The target is an Htaa domain-containing protein from Microbacterium.

Target sequence: MDAYLEWSIKLSLLMYASTAPGGSIRAEGVTSVDGQFRFPLAPSLGGTDEYASTGSVTLFAHYGMPLTTFSSLRVHRSADEGWLLSNSPTEGNPVDAFRLGAPSGTGAALVFDDVTLTETGAEMFAGYYKAGEIFDPIDIQFPC

Starting binder: SKEEWEEIRDLYLRVKSKAPNSKEPKEVLRMYYQLFGPDGPQPEEVKGLSEEEKIELVLKALKEALAKVEQ

In silico complex, binder last:
Amino acid sequence: MDAYLEWSIKLSLLMYASTAPGGSIRAEGVTSVDGQFRFPLAPSLGGTDEYASTGSVTLFAHYGMPLTTFSSLRVHRSADEGWLLSNSPTEGNPVDAFRLGAPSGTGAALVFDDVTLTETGAEMFAGYYKAGEIFDPIDIQFPC
Amino acid sequence: SKEEWEEIRDLYLRVKSKAPNSKEPKEVLRMYYQLFGPDGPQPEEVKGLSEEEKIELVLKALKEALAKVEQ
Repeated sequence: MDAYLEWSIKLSLLMYASTAPGGSIRAEGVTSVDGQFRFPLAPSLGGTDEYASTGSVTLFAHYGMPLTTFSSLRVHRSADEGWLLSNSPTEGNPVDAFRLGAPSGTGAALVFDDVTLTETGAEMFAGYYKAGEIFDPIDIQFPC
Repeated sequence: SKEEWEEIRDLYLRVKSKAPNSKEPKEVLRMYYQLFGPDGPQPEEVKGLSEEEKIELVLKALKEALAKVEQ
């Protein structure tokens, strides 16, 4: 059983992509369960301050208008800023797009209930969402 | 109409392809979100515009952006 990062991103944005005429959601290497996307975690070499995932989700509006891509998400702890979620929509160019509050839970799961957009993350939305915008919680699951 | 939305998509993709890191595709995407997006209040200057009027605004902005990035 492989570990995964589970996230619905932002429900209002998913609903928009799903309901706009000709809108869609493209998931590659990512499964969808109960309205949540499951990004597989890459194998770890024993650290507890980094959780790197694979796969991508791209949101499209009106007849294929691309909105944003969430790809190769990585949760990591920065010495200076605490927990962050990085997004790599362009391969090799990670962006610390979200600040995460301290997680809860131990053992089988880490739950990040506090997910807010950073200033650099806001550029993924051309500033439509501002720094501090609240996004959906992130769950990291370690099934036995 | 579907044709107009497909033109918006195609022009946006051309602008982004020509100048992926420039301000032009970002400014158009912001306008698209402001006019049609799911969250937050619309700007006052666009409240009351019909969908067709909003589409015309985005198409105009895209054609201007494309001219700048293809010069």

All structures and binding outcomes here are computed predictions, not measurements.

## Mutant 1: Y33L

Should Y33L be considered a gain-of-binding variant?

Result: Yes, it is predicted to gain binding. On the binder's second helix, tyrosine lies against the target's L67, F125 and Y128, while leucine keeps only Y128. Binder L29 also loses target A126. Lost contacts don't explain a gain, though a compact side chain may fit more comfortably. This mutant becomes the parent.

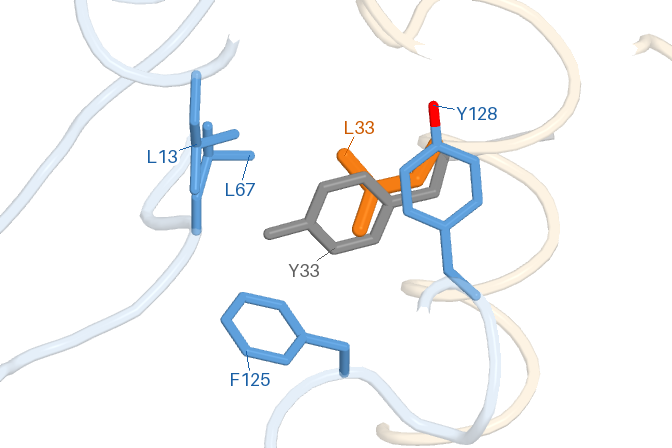
Y33L beside target L13, L67, F125 and Y128, with the old side chain gray, the new one orange and target residues blue. Throughout, dashed lines are the polar contacts of just the one model drawn; only those that persist from model to model count as bonds in the text.

## Mutant 2: L29V

Would L29V be a gain or a loss for binding?

Result: A large predicted loss. Leucine meets the target's L67, and valine meets both M65 and L67, so the contacts offer little explanation. Valine's branching close to the backbone may suit the second helix poorly.

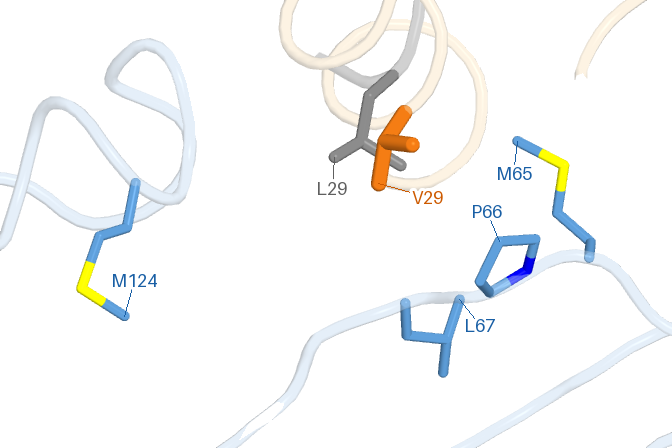
L29V with target M65, P66, L67 and M124.

## Mutant 3: F36L

Statement: F36L would impair recognition of the target. True?

Result: True, predicted recognition is badly impaired. This second-helix position keeps its backbone hydrogen bond to target Y16, but binder Y32 loses target A61, and binder P38 trades target S12 and L13 for Y128. The ring may help position its neighbors.

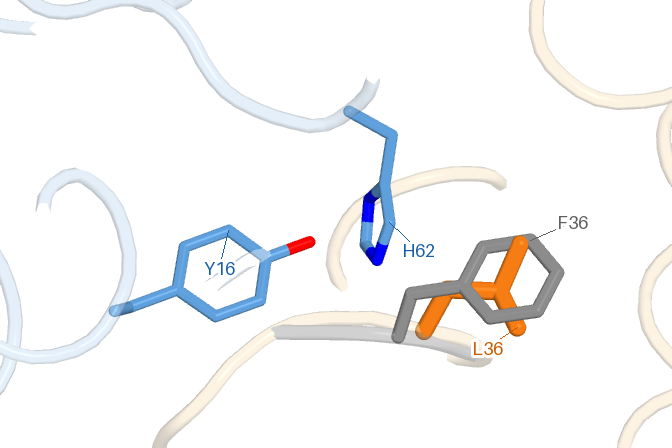
F36L with target Y16 and H62.

## Mutant 4: Q34I

Does Q34I affect how the binder binds?

Result: It doesn't appear to in the prediction. Both side chains only graze the target's Y128 from the second helix, which may explain why polarity matters little here. The parent keeps Q34.

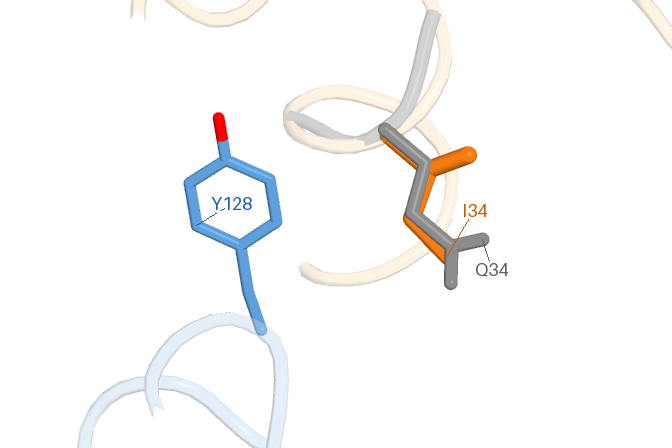
Q34I with target Y128.

## Mutant 5: F36G

Evaluate F36G: better binder, worse binder, or equivalent?

Result: A much worse binder, as modelled. The backbone hydrogen bond to target Y16 fades to a faint touch, and binder D39 loses its backbone hydrogen bond to target Y128. Glycine removes the ring and probably loosens the helix.

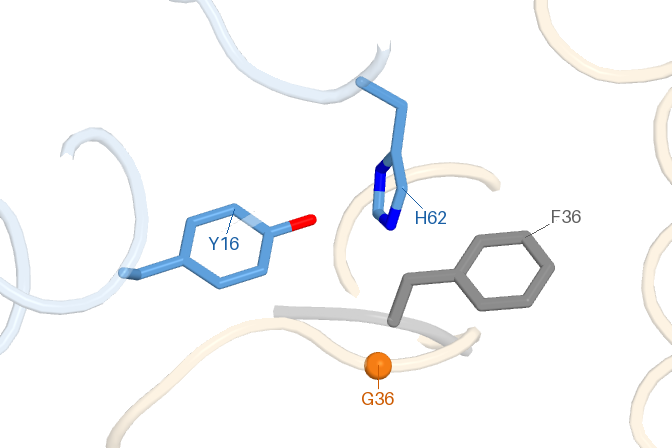
F36G with target Y16 and H62.

## Mutant 6: Y12H

Does Y12H count as a gain-of-binding variant?

Result: No, it is expected to lose binding. From the binder's first helix, both rings rest against the target's M65 and P66. Histidine, smaller and more polar, likely covers this nonpolar patch less well.

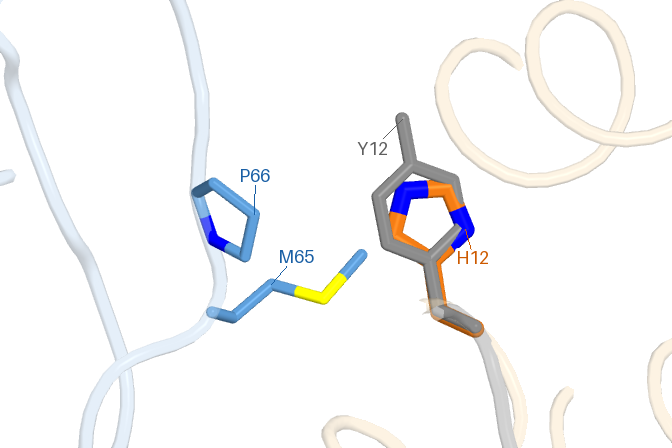
Y12H with target M65 and P66.

## Mutant 7: R9L

Would R9L be a gain or a loss?

Result: A large computed loss. Arginine, on the first helix, hydrogen-bonds to the backbone of target Y63 and runs along G64 and M65. Leucine has no side-chain donor and retains only G64. Binder L13 also loses target P66, suggesting that arginine helps seat the helix.

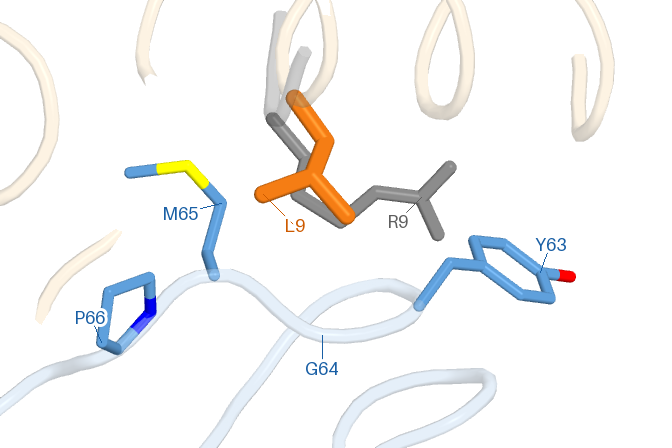
R9L with target Y63, G64, M65 and P66.

## Mutant 8: L33M

Statement: L33M would impair recognition. True?

Result: True, and the predicted impairment is severe. Leucine touches only the target's Y128, whereas methionine also reaches Y16 and L67. The original tyrosine reached L67 too and likewise trailed leucine, so extending farther may crowd this spot. Binder R30 also comes near the target's like-charged K130.

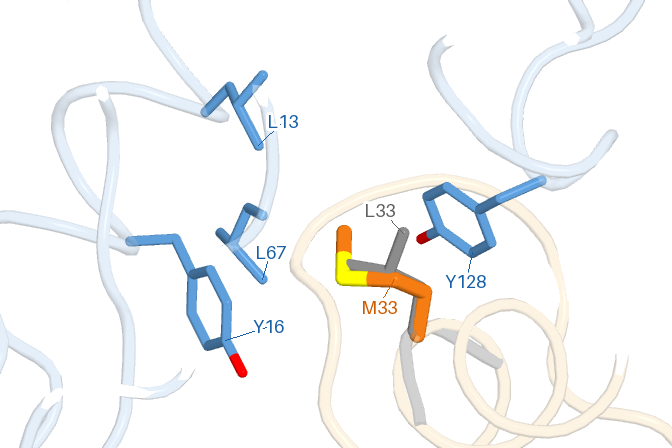
L33M with target L13, Y16, L67 and Y128.

## Mutant 9: W5Y

Does W5Y change binding to the target?

Result: It seems to: predicted binding weakens. Both residues lean from the first helix onto the target's H62 and Y63. Tryptophan's broader surface plausibly covers those rings better.

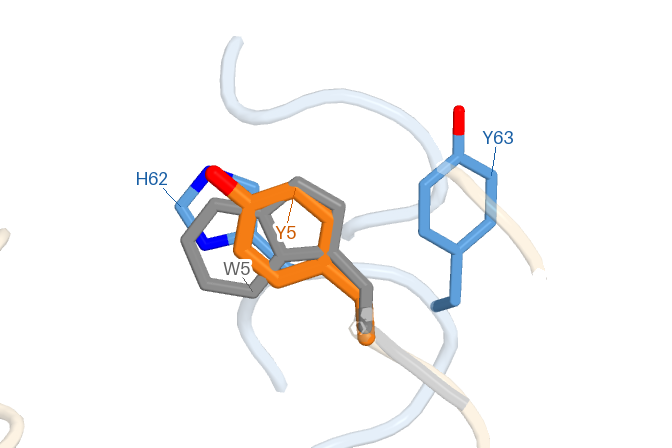
W5Y with target H62 and Y63.

## Mutant 10: R30M

Is R30M better, worse, or equivalent?

Result: About equivalent in the model. Arginine, on the second helix, touches target A126, and methionine adds G127 and Y128. Neither the charge nor the wider contact appears decisive, and the parent keeps R30.

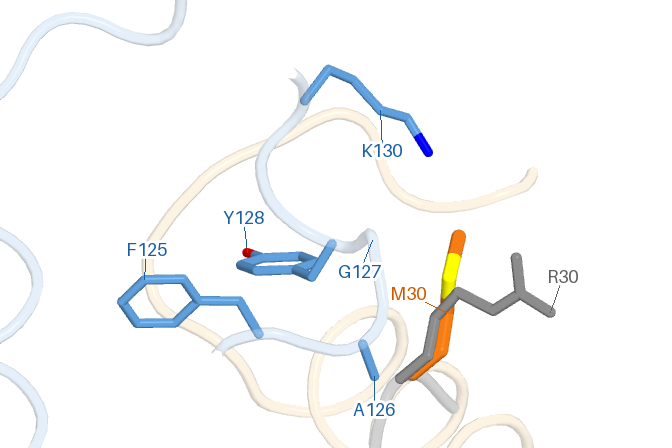
R30M with target F125, A126, G127, Y128 and K130.

## Mutant 11: R9K

Should R9K be considered a gain-of-binding variant?

Result: No, predicted binding falls sharply. Lysine preserves the positive charge and the contacts with target G64 and M65, but misses the hydrogen bond to the Y63 backbone. Leucine lost that bond too, pointing to arginine's reach and hydrogen-bonding geometry as what matters.

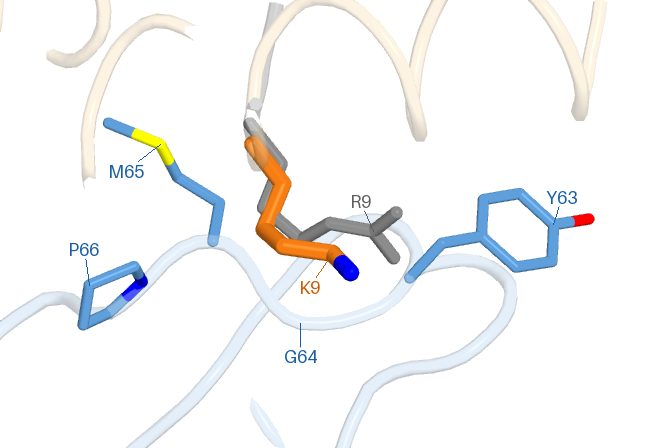
R9K with target Y63, G64, M65 and P66.

## Mutant 12: K2D

Would K2D be a gain or a loss for binding?

Result: A large loss is predicted. At the start of the first helix, lysine rests against the target's Y63. Aspartate keeps that contact and adds a hydrogen bond, so the contacts don't explain the drop. A long, positive side chain may suit the aromatic ring better.

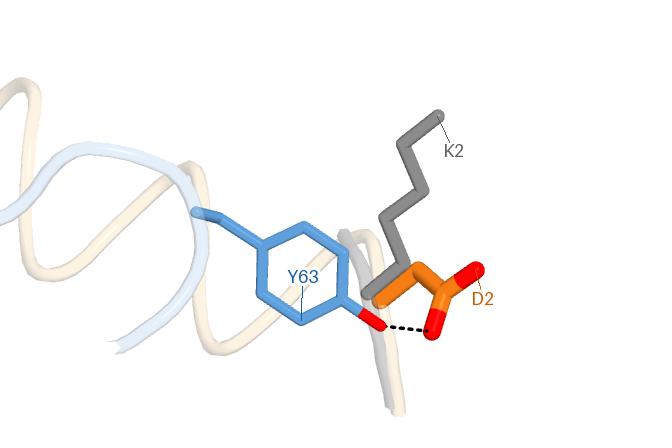
K2D with target Y63.

## Mutant 13: F36H

Statement: F36H would impair recognition. True?

Result: True, modelled recognition is impaired, though less than with leucine or glycine. The backbone hydrogen bond to target Y16 remains, and the other contacts hold. Together, these replacements suggest that a flat ring helps here and a nonpolar one helps more.

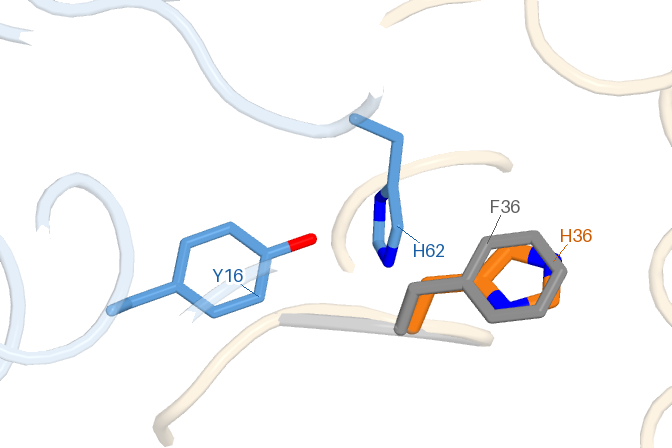
F36H with target Y16 and H62.

## Mutant 14: G40K

Does G40K affect how the binder binds?

Result: It seems to: predicted binding improves. Glycine, in the loop after the second helix, only brushes target Y128. Lysine lies along the target's Y128 and Y129 and forms a salt bridge with E133, a natural match for its long hydrocarbon stem and charged tip. Binder K26 also pairs with target E123. These gains apparently outweigh the loss of binder D39's backbone bond to target Y128 and binder P38's contact with target S12. This mutant, carrying Y33L and G40K, becomes the parent.

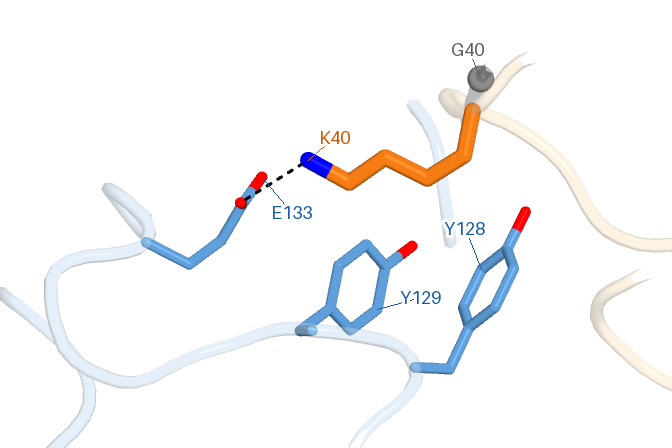
G40K with target Y128, Y129 and E133.

## Mutant 15: W5Q

Evaluate W5Q: better, worse, or equivalent?

Result: A far worse binder by prediction. Tryptophan covers the target's H62 and Y63, but with glutamine the complex cannot be placed reliably, so its contacts are unknown. Alongside W5Y, this suggests a need for a large aromatic surface.

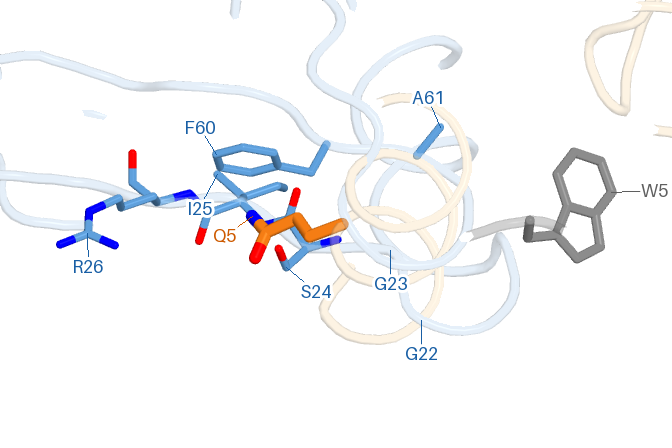
W5Q laid onto the parent's pose, with target G22, G23, S24, I25, R26, F60 and A61.

## Mutant 16: R9L

Is R9L a gain-of-binding variant in the parent carrying K40?

Result: No, it is predicted to lose binding, though less steeply than before. Leucine again keeps target G64 while giving up M65 and the hydrogen bond to the Y63 backbone. Binder Y32 also loses target A61 and its bond to the H62 backbone. The parent keeps R9.

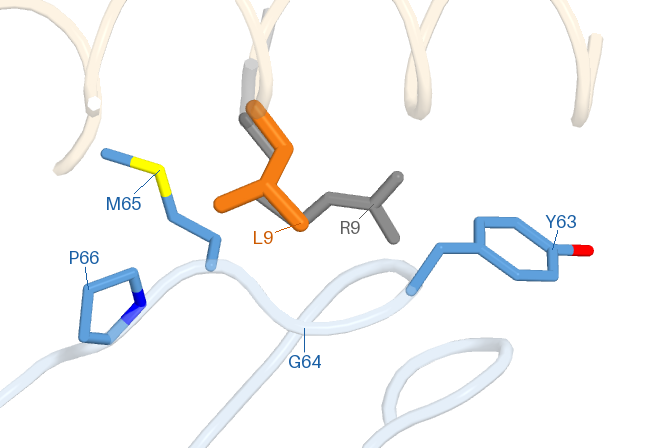
R9L with target Y63, G64, M65 and P66.

## The final design

The best design carries Y33L and G40K. It is predicted to bind far better than the starting binder, with a confidently modelled interface.

Final binder: SKEEWEEIRDLYLRVKSKAPNSKEPKEVLRMYLQLFGPDKPQPEEVKGLSEEEKIELVLKALKEALAKVEQ

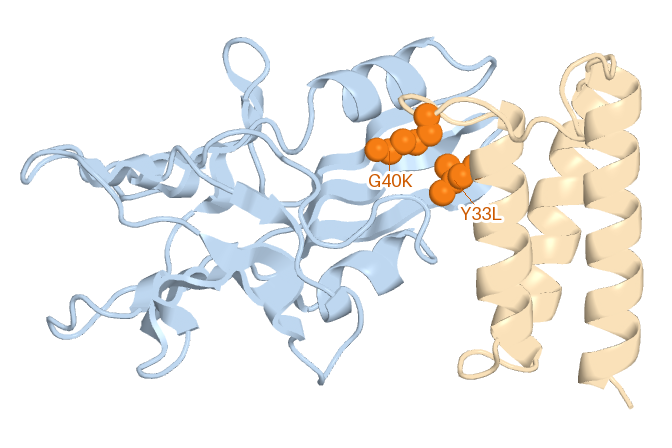
The final complex, with the target pale blue, the binder pale orange and the changed side chains as orange spheres.

## What this target wants

Along the target's H62 to P66 stretch, the predictions favor a first helix with tryptophan at 5, tyrosine at 12, lysine over aspartate at 2, and arginine at 9 to reach the Y63 backbone.

On the binder's second helix, they favor leucine at 29 and 33 and phenylalanine at 36, while positions 30 and 34 tolerate the nonpolar replacements tried. Binder Y32 and D39, never varied, supply modelled hydrogen bonds to target H62 and to target S12 and Y129, respectively. In the binder's loop, lysine at 40 is favored, spanning target Y128 and Y129 to meet E133.

The predictions argue against shrinking the binder's aromatic residues at 5, 12 and 36, replacing R9 even with lysine, putting valine at 29, or using a longer side chain at 33. Touching more of this target does not by itself improve predicted binding.